Side-chain changes in an antibody Fv against a polyhydroxyalkanoic acid system protein

The target is a polyhydroxyalkanoic acid system family protein from a Xanthomonadales bacterium.

Target sequence: MSSILIIHQHNCSKNEACQRAEHMLDDIANDYNLKIEHDGDGQIYFSGSGIQGEVEINHEEIHISASLGFLMLAFKPIISDKIKNKLEEIF

Starting Fv, numbered sequentially along each chain: VH: QVKLVESGGGVVQPGRSLRLSCEASGFTVSKYLMHWVRQAPGKGLEWVAVITGREGNTYYADSVKGRFTISRDNSKNTVFMQMDSLRAEDTAVYYCHRFSGQFGKANDYWGQGTLVTVSS VL: DIQMTQSPSTLSASVGDRVTITCRASQSIFFNLAWYQQKAGKAPKLLIYKASKLQSGVPSRFSGSGSETDFTLTISSLQPDDVATYYCQQYQPPPRTFGQGTKVEIK

The predicted pose of the binder on its target:
């Protein structure tokens, strides 16, 4: 099994960071047909064929962790780079 | 202050139904994953069901799929579990549980539990 | 469903002993593992979250380690107050699952 862990700093309020992260996740979910589920302020789960994970937002950072199934292993660098690039764009 | 209070447990015969309630205070149930966890006498903890916050999606343990239904009433800030076709192996204390474990902080809240006994 | 295999089922040790309990997941759960302590007649109490983070108010003799599939709870010096049953729980996106439990006793 392969995993992605990304930690990104932000200078927004927690509420603003959550709004921006939700927008980013909506875009990614549409592109990859992922299901998004929320658990209180700042915790978001995503899942789809061959990928699952979570986004955690606190007052200073965004943490993204994703587990890739066997069929998605070859896409790990692409997925990781795409997430990092999106975070740079929105934060 | 966060508080969870379960009710609706009792003694019933196999094949009958019960409805459990979990009344929450100190937070809005529709924002959080809300779980039912059970423990048969002298046995370990078993996760049973969840209803997700904003989306209202439901997930169940294989042992209860098709027989139990989790739901909620946001106006009463209450989570329910309808338990149909009850079996002896459903005998347990049923806990309402809210949990999140993030980097830097965890929230862990349990109710007092409500006992369900299924016997002839 | 992700299965959690906890070992040992029962553990007997002396006061002051180092105690180790293991938990193995059937697939990667990253760091999304919690450890609970449960004493007879009470609801479980959270000890560790994110595999290694100590919950507020929990004695520092408790520690957790591991990631992905293999996790360990350690009690560095067993105390009489630690007699309890311990459970691991994976908390990936639902469904969630508990380990079978480890009963810790004092000799």
């Amino acid at each position: 099994m392969s995993s992605i862990l990304i930690i990104h700093q932000h200078n927004c309020s927690k509420n603003e960071a959550c709004q921006r992260a939700e927008h980013m996740l909506d875009d990614i979910a549409n592109d990859y047909n992922l299901k998004i589920e929320h658990d209180g302020d700042g915790q978001i789960y995503f899942s789809g064929s061959g990928i699952q994970g979570e986004v955690e937002i606190n007052h200073e950072e965004i943490h993204i962790s994703a587990s890739l199934g066997f069929l998605m292993l070859a896409f790990k660098p692409i997925i990781s780079d795409k997430i990092k690039n999106k975070l740079e764009e929105i934060f | 202050q966060v508080k969870l209070v379960e009710s609706g447990g009792g003694v019933v015969q196999p094949g009958r139904s019960l409805r459990l309630s979990c009344e929450a205070s100190g937070f809005t149930v529709s924002k959080y994953l809300m779980h039912w966890v059970r423990q048969a006498p002298g046995k370990g903890l078993e996760w049973v069901a969840v209803i997700t916050g904003r989306e209202g999606n439901t997930y169940y343990a294989d042992s209860v799929k098709g027989r139990f239904t989790i739901s909620r009433d946001n106006s009463k800030n209450t989570v329910f579990m309808q338990m149909d076709s009850l079996r002896a192996e459903d005998t347990a204390v049923y806990y309402c549980h809210r949990f999140s474990g993030q980097f830097g902080k965890a929230n862990d809240y349990w109710g007092q539990g409500t006992l369900v006994t299924v016997s002839s | 469903d992700i299965q959690m295999t906890q070992s040992p089922s029962t553990l007997s040790a002396s006061v002051g002993d180092r105690v180790t309990i293991t938990c193995r997941a059937s697939q990667s759960i990253f760091f999304n593992l919690a450890w609970y302590q449960q004493k007879a007649g009470k609801a479980p109490k959270l000890l560790i979250y994110k595999a290694s983070k100590l919950q507020s108010g929990v004695p520092s003799r408790f520690s957790g380690s591991g990631s992905e599939t293999d996790f360990t709870l350690t009690i560095s010096s067993l105390q009489p107050d630690d007699v309890a049953t311990y459970y691991c729980q994976q908390y990936q996106p639902p469904p969630r699952t508990f380990g079978q439990g480890t009963k810790v006793e004092i000799k």

All structures here are computed, and every statement about binding rests on those models rather than on measurement.

The first mutant carries heavy-chain L33→F in CDR-H1. The leucine rests against target D39 and Y45, and its backbone hydrogen-bonds to D39. The result is a large predicted gain, and this mutant becomes the baseline. Phenylalanine keeps those contacts and extends to target E37 and H38, while heavy-chain G53 gains a backbone-to-backbone hydrogen bond with H38. The broad ring probably covers this target strand more fully and helps seat the neighbouring loop.

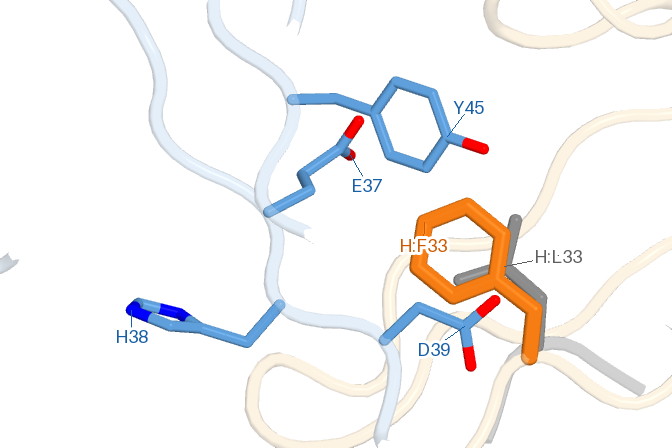
Heavy-chain L33→F, with the old side chain gray, the new one orange, and target E37, H38, D39 and Y45 blue. Only one of the repeated predictions is pictured each time, with dashes for its possible hydrogen bonds; only those that persist from model to model count as bonds in the text.

Heavy-chain Y59→F removes the hydroxyl from a CDR-H2 tyrosine that hydrogen-bonds to target K35 and E37 and leans on E37. The change is predicted to impair binding and is dropped. Phenylalanine finds no lasting contact, the heavy-chain G53 bond disappears, and heavy-chain E55 lies near the similarly charged target E37. The hydroxyl appears to anchor this region, and a new bond from heavy-chain T52 to target E37 does not make up for it.

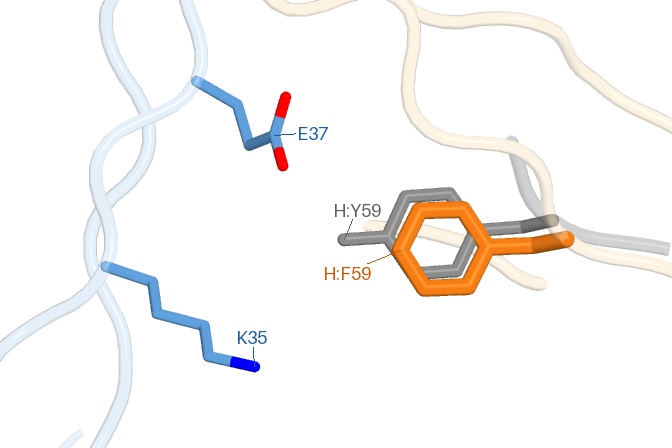
Heavy-chain Y59→F with target K35 and E37.

Heavy-chain G53→R puts arginine in place of the CDR-H2 glycine whose backbone pairs with that of target H38. This mutant is predicted to bind much more weakly, so glycine stays. The model cannot place it reliably, leaving no contacts to interpret. Plausibly, the closely paired backbones leave no room for a long side chain.

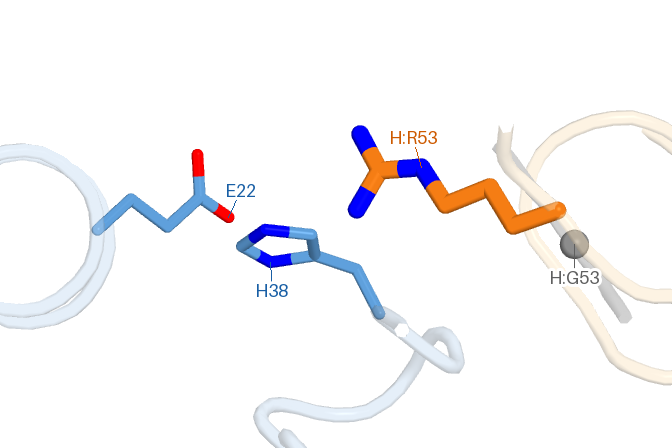
Heavy-chain G53→R with target E22 and H38.

In CDR-L3, light-chain Q92→F replaces a glutamine that only grazes target Q52. It is predicted to improve binding and joins the baseline. The ring lies across target Q52, G53 and E54. Light-chain P93 also meets target Q52, and light-chain R96 gains a salt bridge to target D39. Because target G53 has no side chain, it probably leaves a flat patch that suits an aromatic face.

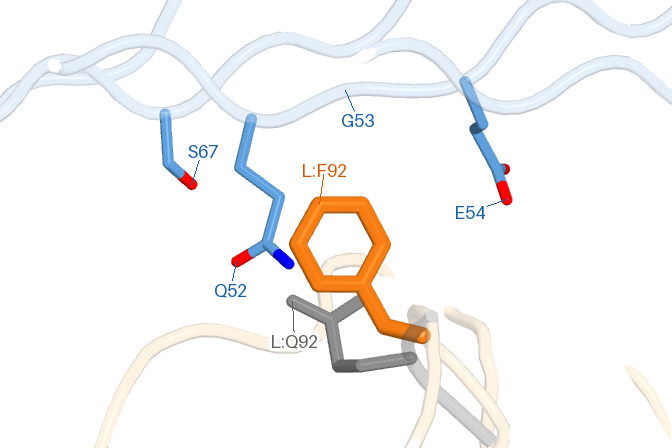
Light-chain Q92→F with target Q52, G53, E54 and S67.

Heavy-chain F99→W enlarges a CDR-H3 residue that just reaches target D39. A predicted loss follows, and the baseline stands. Tryptophan touches D39 no more than phenylalanine does. Heavy-chain Y32, R98 and S100 pick up contacts with target D41, but light-chain R96 loses its salt bridge and heavy-chain T52 leaves target E37. The extra bulk seems to shift its neighbours without contributing contact of its own.

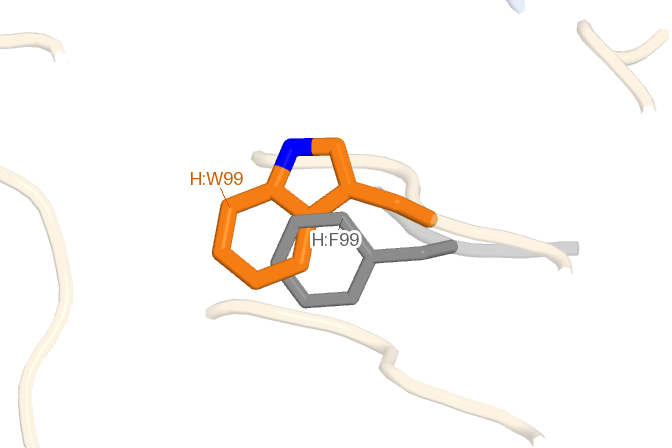
Heavy-chain F99→W in close-up.

Heavy-chain F33→M substitutes a flexible side chain for the ring that covers target E37, H38, D39 and Y45. The mutant is predicted to bind more weakly and is set aside. Methionine retains the backbone bond and the contacts with D39 and Y45 but, like leucine, misses E37 and H38. This suggests that the site rewards breadth as well as hydrophobicity.

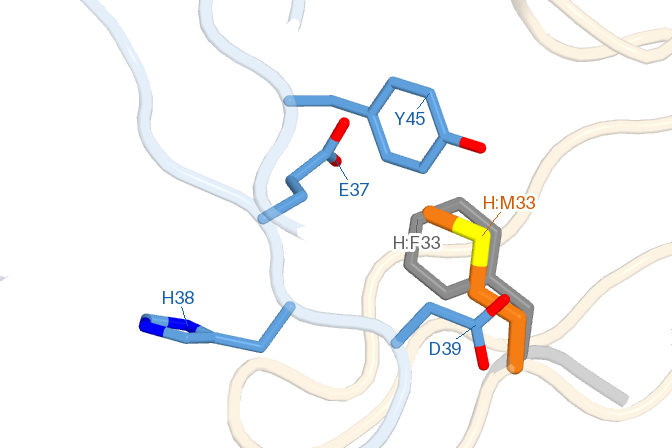
Heavy-chain F33→M with target E37, H38, D39 and Y45.

Heavy-chain E55→Y alters a CDR-H2 glutamate that lies against target E37 and hydrogen-bonds to both the backbone and side chain of target H38. The outcome is a predicted loss, so glutamate remains. Tyrosine touches target I36 and H38 without making those bonds. The heavy-chain G53 bond and the packing of heavy-chain Y59 also go, although heavy-chain T52 bonds to target E37. Polar recognition of H38 apparently matters more here than aromatic surface.

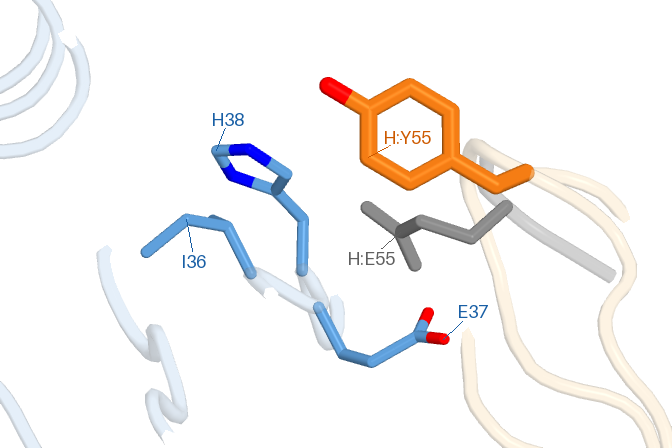
Heavy-chain E55→Y with target I36, E37 and H38.

Light-chain Y91→S shortens a CDR-L3 residue in marginal contact with target Y45. This is predicted to impair binding and is not kept. Serine makes no consistent contact. Heavy-chain Q102 loses its hold on target G42 and E56, and light-chain F30 leaves target A66, while new contacts form with target N58 and Y45. The tyrosine may support the surrounding loops even though it scarcely meets the target.

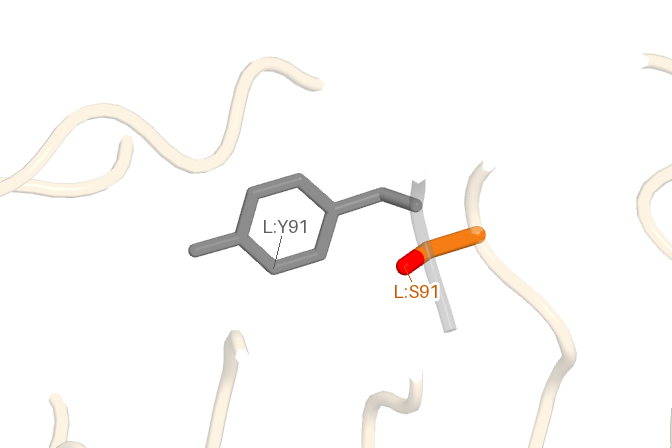
Light-chain Y91→S in close-up.

Heavy-chain F33→P revisits the residue that spans target E37 to D39 and Y45 and bonds through its backbone to D39. The predicted loss is large, and phenylalanine is retained. No dependable model of the complex emerges. Proline lacks a backbone amide hydrogen and constrains the loop, so it may sacrifice the D39 bond along with the aromatic contacts.

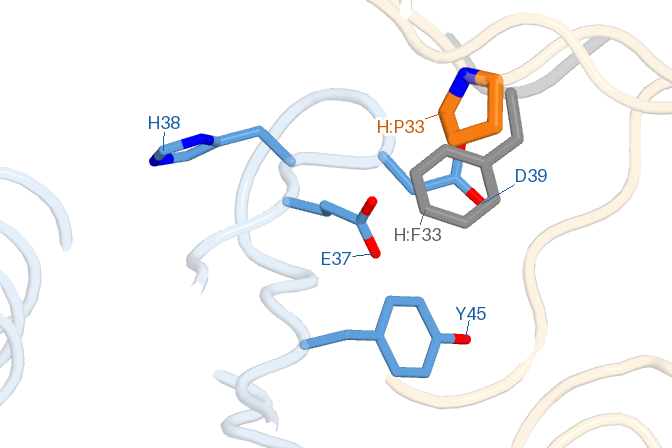
Heavy-chain F33→P, laid onto the baseline pose, with target E37, H38, D39 and Y45.

Heavy-chain G53→N introduces a modest polar side chain where glycine pairs with the backbone of target H38. It is predicted to impair binding severely and is discarded. Asparagine still bonds to the H38 backbone, but the backbone-to-backbone pairing is gone, and heavy-chain E55 loses its own bond to that backbone and its packing against target E37. New polar links from heavy-chain R98, S100 and N107 to target D41 do not compensate. Together with the arginine result, this suggests that the loop needs glycine's small size or conformational freedom.

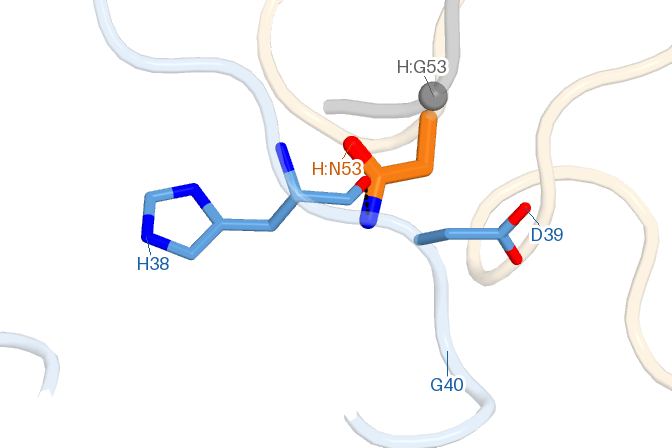
Heavy-chain G53→N with target H38, D39 and G40.

In CDR-L1, light-chain F30→Q exchanges a ring resting on target S3, S65 and A66 for an amide. Predicted binding is essentially unchanged, and the baseline keeps phenylalanine. Glutamine still touches S3 and hydrogen-bonds to target S65, S67 and the backbone of A66. Meanwhile, target Y45 gains contact with light-chain F92 but loses its bond to light-chain R96. The serine-rich patch seems to accept packing and hydrogen bonding about equally.

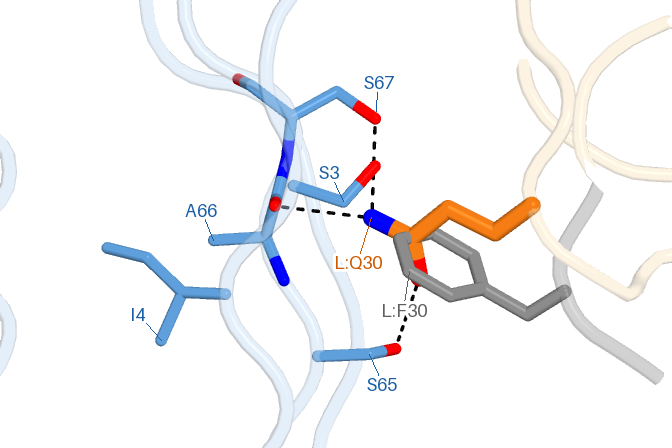
Light-chain F30→Q with target S3, I4, S65, A66 and S67.

Heavy-chain G101→I adds a branched side chain at a CDR-H3 position with no persistent target contact. The mutant is predicted to bind more tightly and becomes the baseline. The isoleucine backbone hydrogen-bonds to target Q43. Heavy-chain Q102 leaves target E56 and gains G40 and the backbone of D39, heavy-chain F103 trades target H63 for K14, and light-chain K50 loses its salt bridge to target E54. Since the new contacts come from the backbone and neighbours, isoleucine probably acts by favouring a better-fitting loop shape.

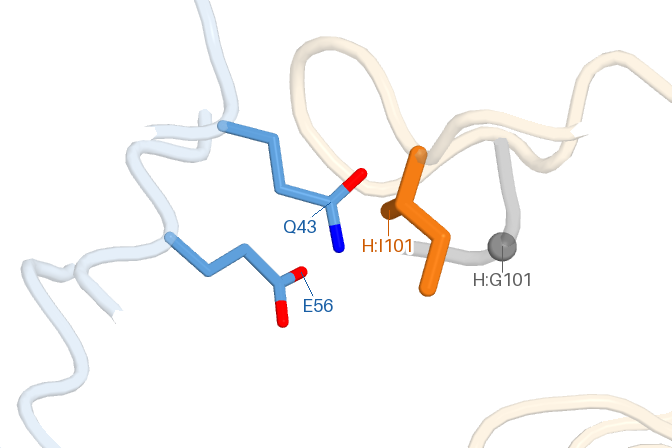
Heavy-chain G101→I with target Q43 and E56.

Heavy-chain F33→A trims the side chain lying over target E37, H38, D39 and Y45 to a methyl group. This brings a predicted loss and is not carried forward. Alanine keeps only the backbone bond to D39. The backbone bonds from heavy-chain G53 to target H38 and from light-chain Y91 to target Y45 are lost too, suggesting that filling this site steadies contacts on both chains.

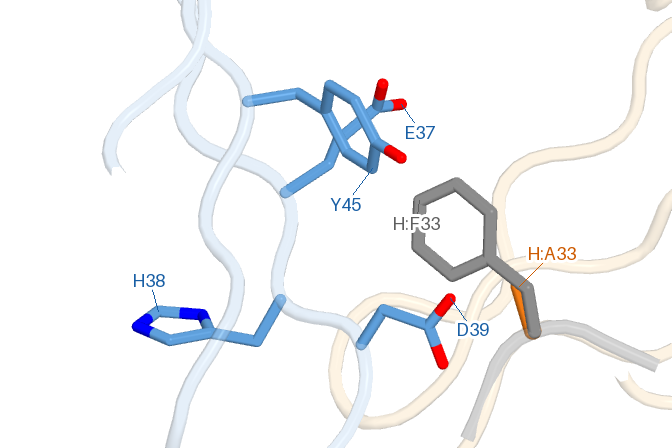
Heavy-chain F33→A with target E37, H38, D39 and Y45.

Heavy-chain K31→M removes the charge from a CDR-H1 residue whose backbone hydrogen-bonds to that of target G40. Predicted binding stays about the same, and lysine is kept. Methionine makes the same bond, so the charge seems to contribute little.

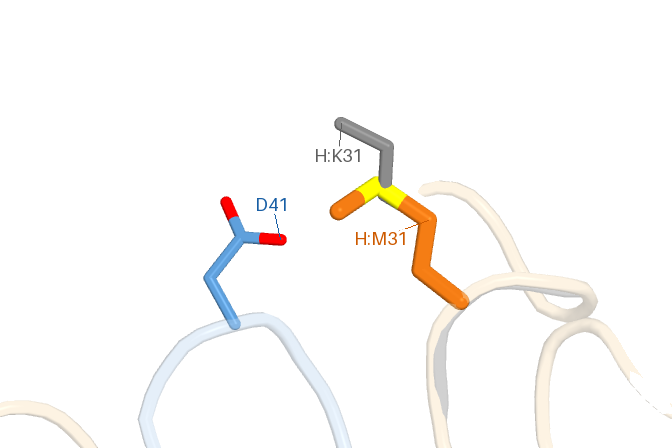
Heavy-chain K31→M with target D41.

Heavy-chain K31→H places an imidazole ring on that same backbone partner of target G40. There is no appreciable predicted gain or loss, and the baseline holds. The bond again persists, consistent with a position that works through its main chain.

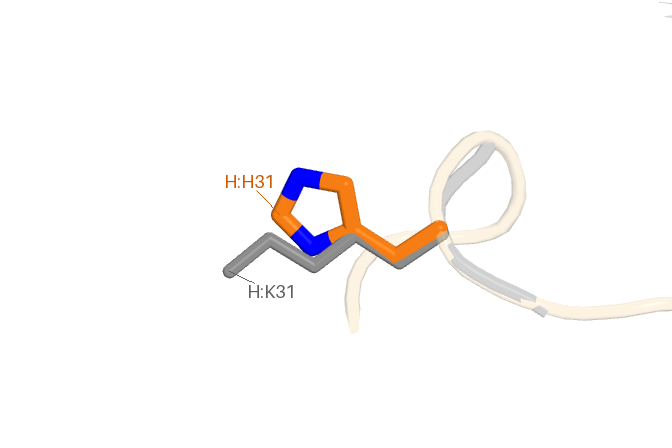
Heavy-chain K31→H in close-up.

The best design combines heavy-chain L33→F and G101→I with light-chain Q92→F. Its interface is modelled with confidence, and it is predicted to bind far more tightly than the starting Fv.

Final sequence: VH: QVKLVESGGGVVQPGRSLRLSCEASGFTVSKYFMHWVRQAPGKGLEWVAVITGREGNTYYADSVKGRFTISRDNSKNTVFMQMDSLRAEDTAVYYCHRFSIQFGKANDYWGQGTLVTVSS VL: DIQMTQSPSTLSASVGDRVTITCRASQSIFFNLAWYQQKAGKAPKLLIYKASKLQSGVPSRFSGSGSETDFTLTISSLQPDDVATYYCQQYFPPPRTFGQGTKVEIK

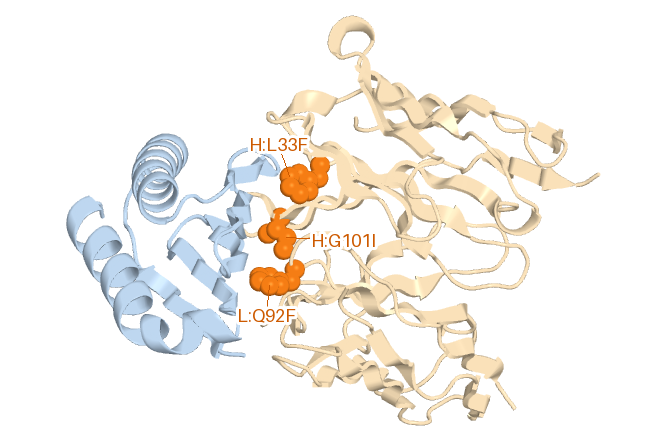
The final complex, with the target pale blue, the binder pale orange, and the side chains that differ from the start as orange spheres.

Against this target, the predictions favour a close fit along target K35 to G40 and over Y45. Phenylalanine serves best among the residues tried at heavy-chain position 33. Beside it, heavy-chain G53 allows backbone pairing, while the carboxylate of heavy-chain E55 and the hydroxyl of heavy-chain Y59 supply hydrogen bonds. The models also favour an aromatic ring at light-chain position 92, over target Q52 to E54, and isoleucine at heavy-chain position 101, with which heavy-chain F103 settles among target K14, C18, D41, G42 and I57 to H59.

Heavy-chain position 31 tolerates methionine or histidine, and light-chain position 30 tolerates glutamine. The predictions argue against smaller or non-aromatic residues at heavy-chain position 33, added side chains at heavy-chain position 53, and removing the hydrogen-bonding groups of heavy-chain E55 and Y59. They also disfavour enlarging heavy-chain F99 or shrinking light-chain Y91, whose side chains seem to shape the interface while hardly touching the target.